Mutating a minibinder against bacterial D-aminoacyl-tRNA deacylase

The target is bacterial D-aminoacyl-tRNA deacylase: MRAFVQRVTQASVAVAKEDYERSIEQGFLIFFGVSAFDTEEDYQFILRKIKSLRIFSDEDGKMNLSLKQVNGEILLVSQFTLYGSVKNNNRPSFTNSANPTMATMYYERLISDLSLDYTVKTGIFGADMKVSLLNDGPVSILIDSKEA

The starting binder was: DDPVTVDDDGNSVATLPDGSELRFRLDVETVSGPPSDADIPDNVTESDVIAALFEYAMAKLSGASPEIVANYRRFFRRVLRRWRRQRAAQ

Here is the predicted structure of the unmutated complex.
Amino acid sequence: MRAFVQRVTQASVAVAKEDYERSIEQGFLIFFGVSAFDTEEDYQFILRKIKSLRIFSDEDGKMNLSLKQVNGEILLVSQFTLYGSVKNNNRPSFTNSANPTMATMYYERLISDLSLDYTVKTGIFGADMKVSLLNDGPVSILIDSKEA
Amino acid sequence: DDPVTVDDDGNSVATLPDGSELRFRLDVETVSGPPSDADIPDNVTESDVIAALFEYAMAKLSGASPEIVANYRRFFRRVLRRWRRQRAAQ
Repeated sequence: MRAFVQRVTQASVAVAKEDYERSIEQGFLIFFGVSAFDTEEDYQFILRKIKSLRIFSDEDGKMNLSLKQVNGEILLVSQFTLYGSVKNNNRPSFTNSANPTMATMYYERLISDLSLDYTVKTGIFGADMKVSLLNDGPVSILIDSKEA
Repeated sequence: DDPVTVDDDGNSVATLPDGSELRFRLDVETVSGPPSDADIPDNVTESDVIAALFEYAMAKLSGASPEIVANYRRFFRRVLRRWRRQRAAQ
């Protein structure tokens, strides 16, 4: 399971086809991906790491502050193609990606669980999304539950 | 070769160090310049390399100036080089 976390001063997601837009100010833009082999342990690892990240600058300019300490928001976007591969033949393969039902289940859980502690705004799962952001830094963290 | 390309469907394609690919569709605006070499971790992980590659991919696709894109590419290459040197020393 993967979460790509971007520290932002602002971010937005738009789905023109649905006349849909959501935006955040300072916080995390998170791209979330689920593999076919992900388990409850993988999910809990991702959730814990997102909540424990200290990547906001303190008074001394050191990255010691959490999202909660800066009253930051989350823009959470599903990115089901994060596990693409072409190793097996002449065309792209998504054999390591979860099916849409499994991916939707973990995505909706992550929204619910993070919403207990944070303001969470979302895209539309599986839609053609236009994401806009102002990187803060940039600071980008890949959280990968399969990486030791 | 550039590890960040666009496929015929308009998806961004980032080739990881193991030859696998990340495919994503993003329209991204990048305002800040790349991190300095001082921002590279003392112990670089594969996740750090993939994160730097993703930042470069976002910069390349966002319509950032050629100078900004080149700075992100240079940072990614420095992170990748340090990671390879660490592995060679193990």

All structures and binding effects described here were computed, and none was measured.

The first variant was L26Q+G33S+F54H. Binder L26 had rested against target F31 and V131, G33 had grazed target G137 and P138, and F54 had packed against target F4 and F31. The predicted effect was strongly negative, so the starting design remained the incumbent. No reliable pose emerged, plausibly because polar groups had replaced hydrophobic side chains facing a greasy part of the target's sheet.

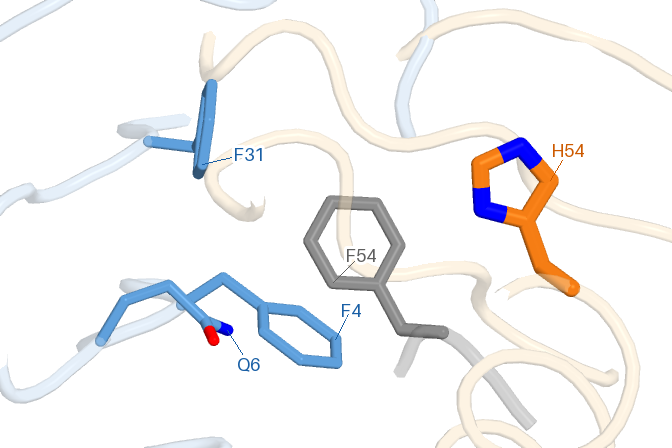
F54H overlaid on the earlier pose near target F4, Q6 and F31, with the old side chain gray, the new one orange and target residues blue. Here and below, any dashes link polar atoms that lie close in one sampled model; some don't hold up in repeat predictions, and the text doesn't count them.

In V31Q+G33S+M58Q, binder V31 had lacked a steady partner, G33 had lain at the target's G137 and P138, and M58 had leaned on target Q6. The modelled interaction got stronger, and this became the incumbent. Q31 formed a backbone hydrogen bond with target L133, binder D27 gained one with target M129, and Q58 hydrogen-bonded to target Q6. S33 only brushed the target. Better strand pairing and a polar partner for Q6 could both have contributed.

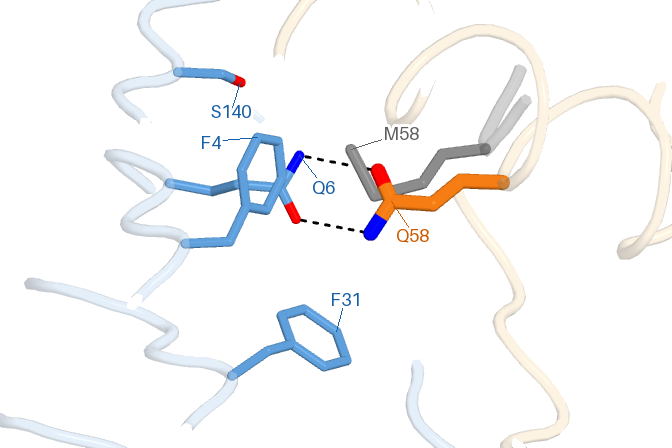
M58Q with target F4, Q6, F31 and S140.

G19S changed a binder glycine that had lightly touched target S85. It was expected to reduce affinity and was dropped. S19 found no steady contact, while binder R25 lost its salt bridge to target D128 and Q31 its backbone bond to target L133. Glycine may have allowed a backbone shape that serine disfavors, shifting the strands beyond it.

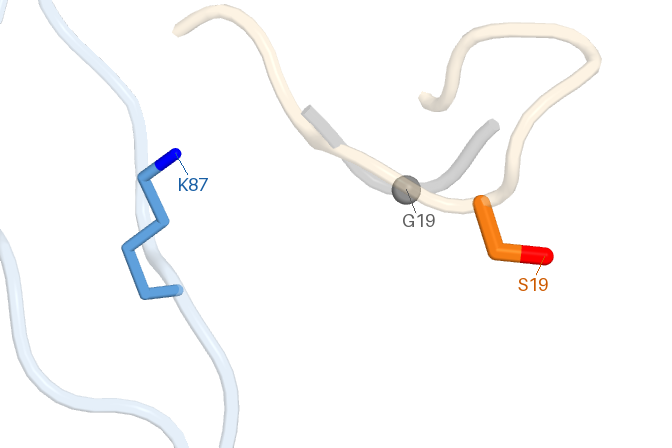
G19S with target K87.

Next came L22I+F24G+D27Y+E46H. Binder L22 had skimmed target R2, T81 and L82, and F24 target Q79. D27 had paired its backbone with target M129 and V131 and rested on K130, while E46 had sat near the like-charged target E147. The modelled interaction became much weaker, and the incumbent stayed. The complex could not be placed with confidence. Glycine at 24 might have destabilized its strand, but no single mutation could be blamed.

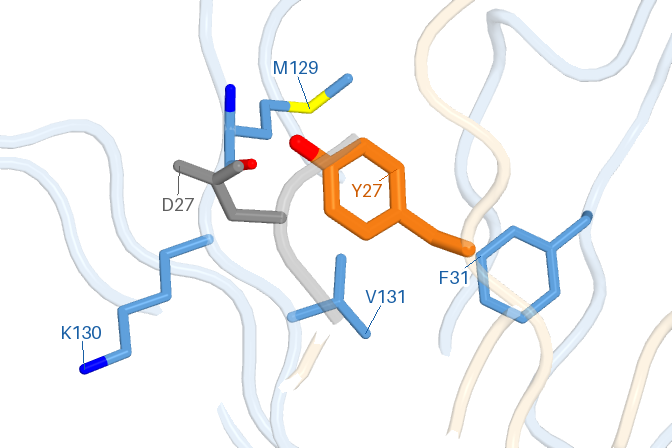
D27Y overlaid on the earlier pose with target F31, M129, K130 and V131.

R23G+T30W+S32T+I50H altered a wide stretch of the binder. R23 had hydrogen-bonded through its backbone to target T81 and lain against Y83. T30 had touched target L133, S32 had hydrogen-bonded to the backbone of target N135, and I50 had packed on target L142. A large loss of affinity was predicted, and the variant was discarded. With no dependable pose, a loosened strand and a polar histidine against L142 were only possible explanations.

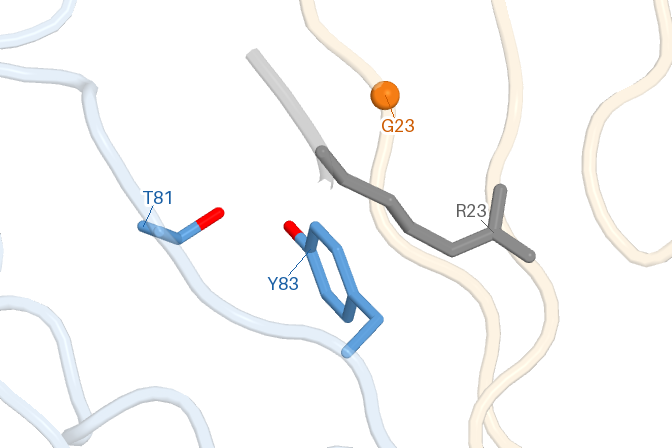
R23G overlaid on the earlier pose with target T81 and Y83.

For L16S+L22F+Q58H, binder L16 had made no lasting target contact, L22 had grazed target R2, T81 and L82, and Q58 had hydrogen-bonded to target Q6. The predicted effect was sharply negative, leaving the incumbent in place. The binding mode became uncertain. Serine may have removed support within the binder's fold, or histidine may have matched Q6 poorly.

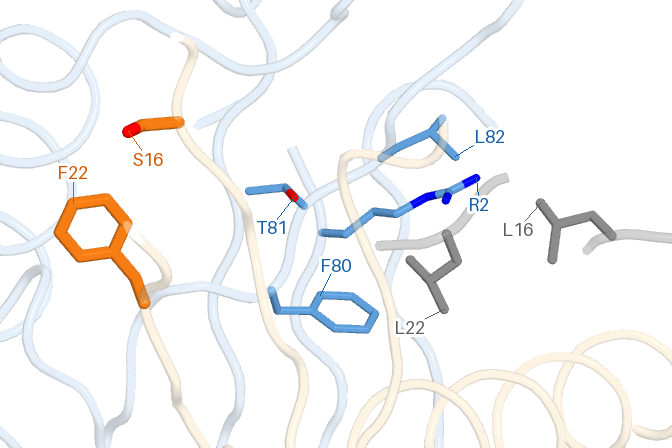
L22F and L16S overlaid on the earlier pose with target R2, F80, T81 and L82.

R23L+F54N+E55Y replaced binder R23, which had met target T81 and Y83, F54, which had nestled among target F4, F31 and F80, and E55, which had hydrogen-bonded to target S140. This was expected to reduce affinity greatly and was not kept. No convincing complex formed. As with histidine earlier, a polar residue at 54 probably suited the aromatic patch badly, though neither was tested alone.

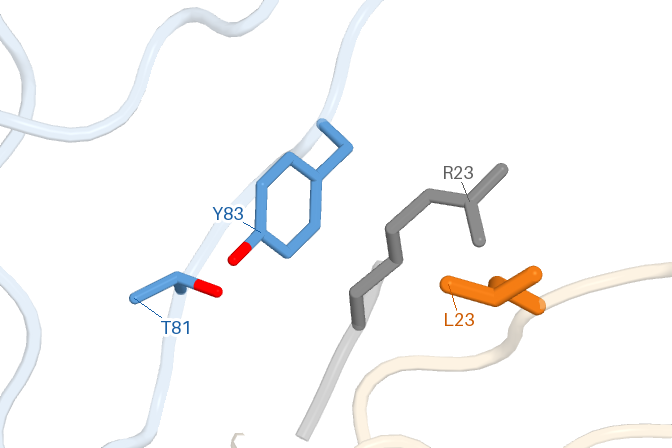
R23L overlaid on the earlier pose with target T81 and Y83.

S33R+D39Q changed binder loop residues, with S33 having only brushed target P138 and D39 having had no regular partner. The predicted effect was positive, and both mutations entered the incumbent. R33 merely grazed target G137 and P138, whereas Q39 hydrogen-bonded to the backbone of P138. A glutamine amide can donate to a backbone carbonyl and an aspartate carboxylate cannot, which offered a plausible reason.

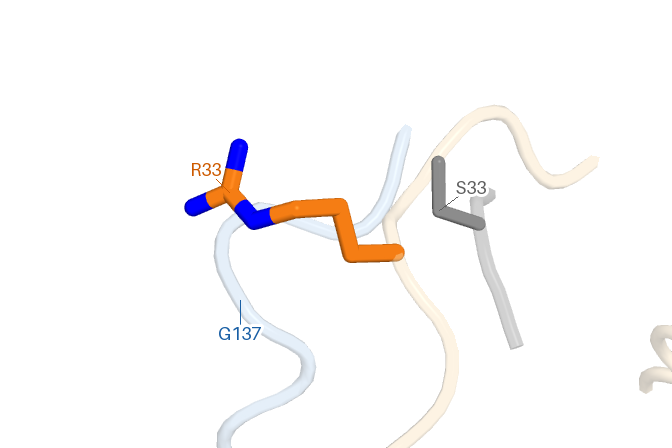
S33R with target G137.

Before D27T+E55W, binder D27 had lain against target K130, and E55 had packed on and hydrogen-bonded to target S140. The modelled interaction weakened, so the incumbent was retained. T27 paired its backbone with target M129 and V131, and W55 reached target F4, Q6 and L133 while still bonding to S140. However, binder Q39, S47 and Q58 lost hydrogen bonds to target P138, E147 and Q6, respectively. The bulky indole may have won its packing by displacing its neighbors.

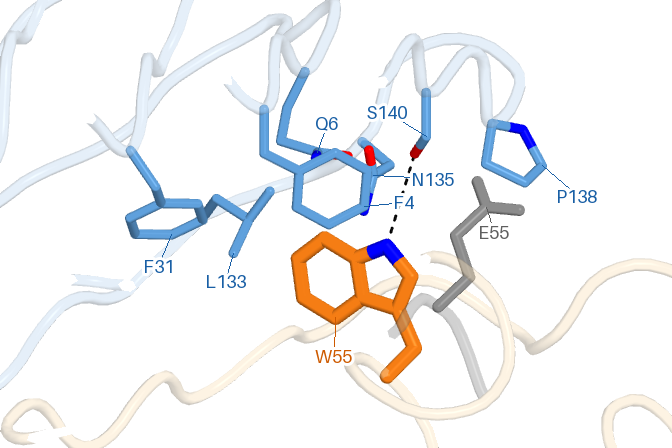
E55W with target F4, Q6, F31, L133, N135, P138 and S140.

Then came E29L+T45V+F54L+E55D. Binder E29 had paired its backbone with target L133, T45 had just reached target E147, F54 had contacted target F4, F31 and F80, and E55 had bonded to target S140. The combination was expected to enhance affinity and became the incumbent. L29 paired with both V131 and L133 of the target and packed on S132, and V45 settled against target E147. L54 kept target F4 and F80, so an aromatic ring was apparently dispensable there. The shorter D55 hydrogen-bonded to target Q6 as well as S140, suggesting a good fit to this polar spot, though its share of the gain was unknown.

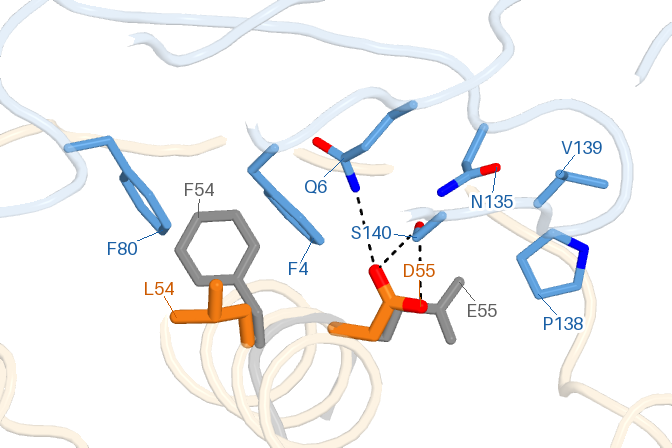
E55D and F54L with target F4, Q6, F80, N135, P138, V139 and S140.

In S20K+F24Y+A51L, binder S20 had skimmed target G84, F24 had packed on target F80, and A51 had lightly met target F4, S140 and L142. The modelled interaction was far weaker, and the variant was set aside. Its pose was unreliable. Each mutation added bulk, and leucine at 51 may have propped the helix away from the target's sheet.

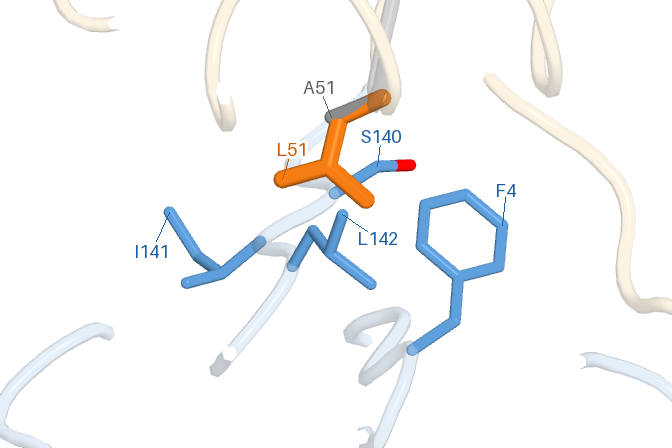
A51L overlaid on the earlier pose with target F4, S140, I141 and L142.

L22E+S32K+L54V replaced binder L22, which had rested on target L82 and Y83, S32, which had grazed target N135, and L54, which had packed on target F4 and F80. The predicted effect was heavily negative, and nothing was carried forward. No clear binding mode remained. Glutamate would be costly to bury against L82, and valine, short and less comfortable in a helix, might not have filled leucine's space.

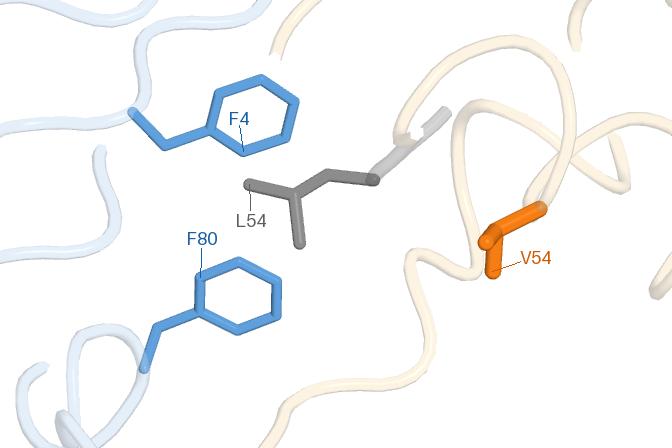
L54V overlaid on the earlier pose with target F4 and F80.

E46R reversed the charge of a binder residue that had made only faint contact with target E147. Affinity was expected to fall steeply, so E46 stayed. The model gave no trustworthy pose, even though a like-charge pair had been removed. The old contact did not explain this. Repulsion from nearby target R2 was one possibility, as was a role for the glutamate in stabilizing the start of its helix.

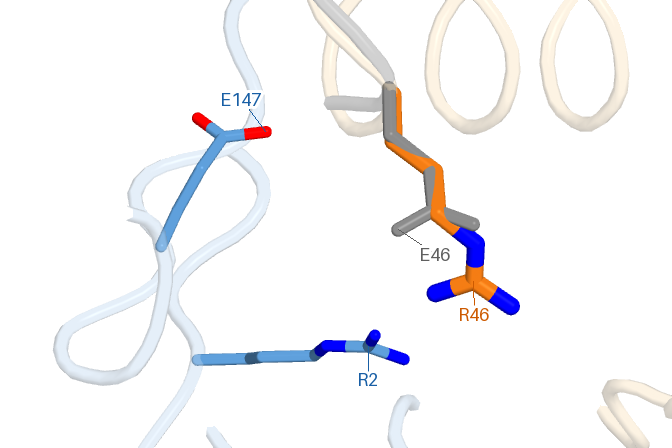
E46R overlaid on the earlier pose with target R2 and E147.

V28F+L29V+T30I lay along the binder's pairing strand. V28 had scarcely reached target V131 and L133, L29 had paired with both and touched target S132, and T30 had leaned on target L133. The modelled interaction strengthened, giving a new incumbent. F28 packed against target F31 and V131, while V29 and I30 preserved their predecessors' contacts. Binder F24 and Y72 lost their packing on target F80 and P138, respectively. Fuller hydrophobic coverage and strand-favoring, beta-branched side chains probably outweighed those losses.

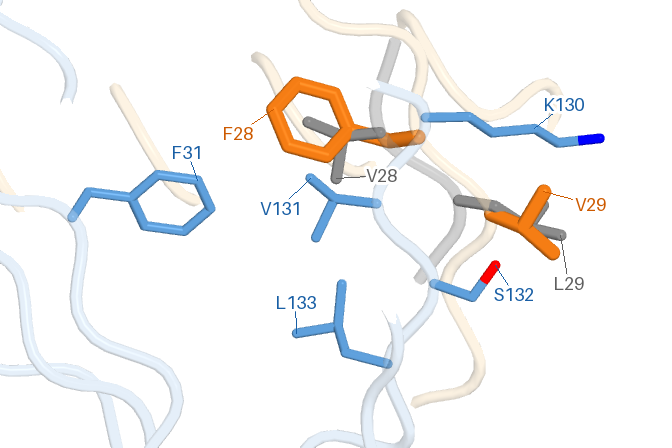
L29V and V28F with target F31, K130, V131, S132 and L133.

With F24L+Q31L+L54E, binder F24 had brushed target Q79 and T81, Q31 had paired its backbone with target L133 and N135 and packed on L134, and L54 had touched target F4. The variant was expected to reduce affinity severely and was rejected. It could not be positioned reliably. A carboxylate against F4 was the likeliest problem, in keeping with the other polar replacements at 54.

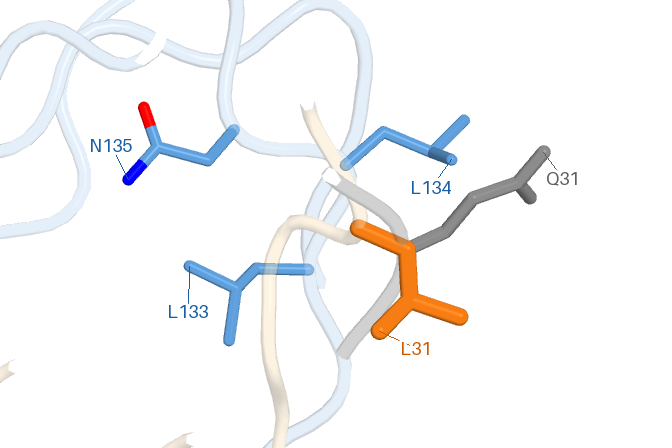
Q31L overlaid on the earlier pose with target L133, L134 and N135.

R23I+S32F changed binder R23, whose backbone had hydrogen-bonded to target T81, and S32, which had lightly touched target N135 and P138. The predicted effect was negative, and the incumbent held. I23 packed on target P92 and F94 but lacked the T81 bond, while F32 hardly touched target N135. The new packing may not have repaid the lost bond and a large hydrophobic ring with little to cover.

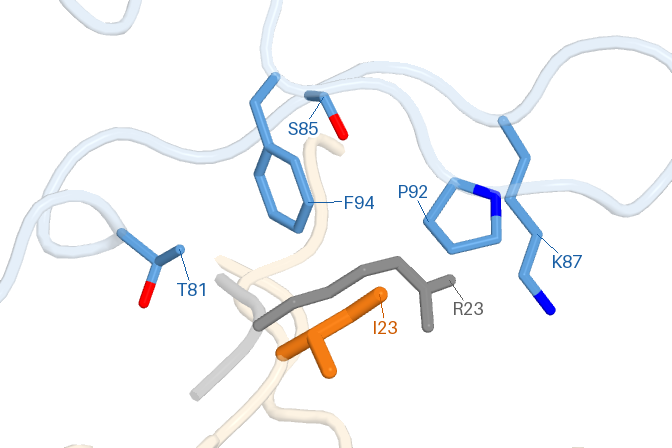
R23I with target T81, S85, K87, P92 and F94.

E46K+S47N sat at the start of the binder's first helix. E46 had grazed target E147, while S47 had packed on target L142 and hydrogen-bonded to E147 through both backbone and side chain. The modelled interaction got much weaker, so neither mutation was kept. No firm pose was found. Lysine may have shared arginine's problem at 46, and asparagine could have disturbed the bonds to E147.

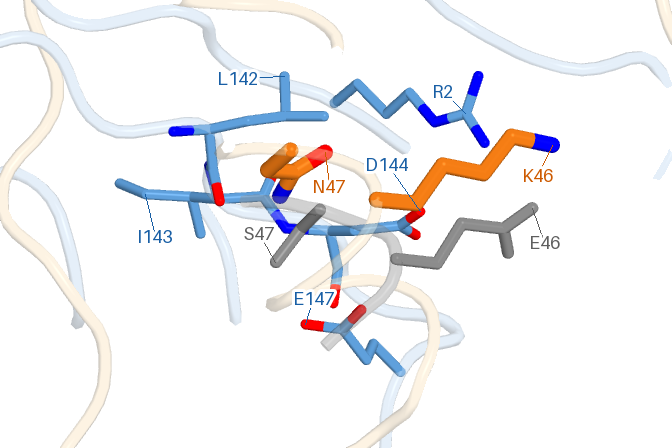
S47N and E46K overlaid on the earlier pose with target R2, L142, I143, D144 and E147.

A14L changed a binder strand residue that had had no consistent target contact. It was expected to enhance affinity and joined the incumbent. L14 also stayed clear of the target, but binder F24 and L26 now packed on target F80, and the backbone of binder R25 hydrogen-bonded to target Q79. The effect seemed indirect, perhaps from better internal packing that positioned the neighboring strands.

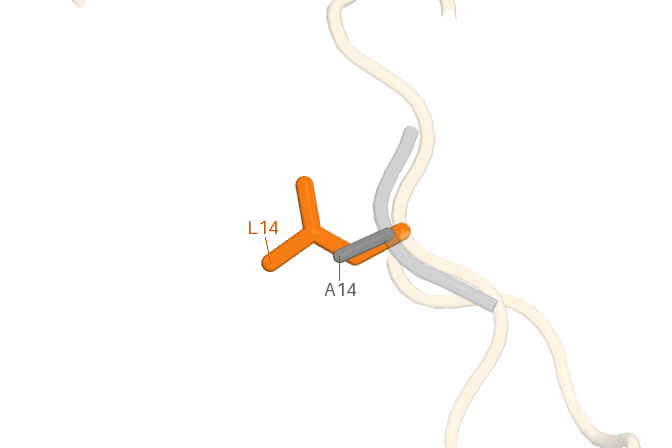
A14L, with no target residue close enough to be drawn.

That variant was the best overall, with a confidently modelled interface and predicted binding far stronger than the starting design's. Relative to the start, it carried A14L+V28F+E29V+T30I+V31Q+G33R+D39Q+T45V+F54L+E55D+M58Q.

Its sequence was: DDPVTVDDDGNSVLTLPDGSELRFRLDFVIQSRPPSDAQIPDNVVESDVIAALLDYAQAKLSGASPEIVANYRRFFRRVLRRWRRQRAAQ

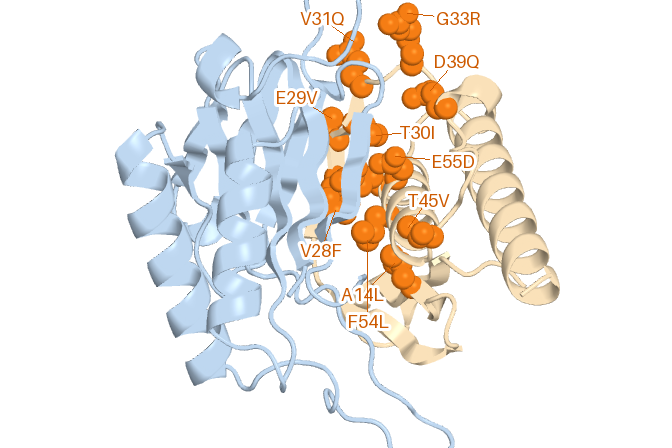
The whole final complex, with the target pale blue, the binder pale orange and side chains that differ from the start as orange spheres.

For this target, the predictions favored a binder strand pairing through positions 27, 29 and 31 with the target's M129 to N135 strand. They also favored hydrophobic side chains at binder 22, 24, 26, 28, 30 and 54 covering target F4, F31, F80, L82, V131 and L133, with I50 against target L142 and leucine at 14 apparently supporting the fold. Around that core, the preferred polar pairs were binder D55 with target Q6 and S140, Q58 with target Q6, Q39 with the backbone of target P138, and S47 with target E147.

The predictions argued most directly for keeping binder G19 and E46, since serine and arginine, respectively, were unfavorable there on their own. Less certainly, because the mutations came in groups, they argued against polar or undersized residues at 54, bulk at 51 or 55, glycine in the contacting strands, and replacing R23.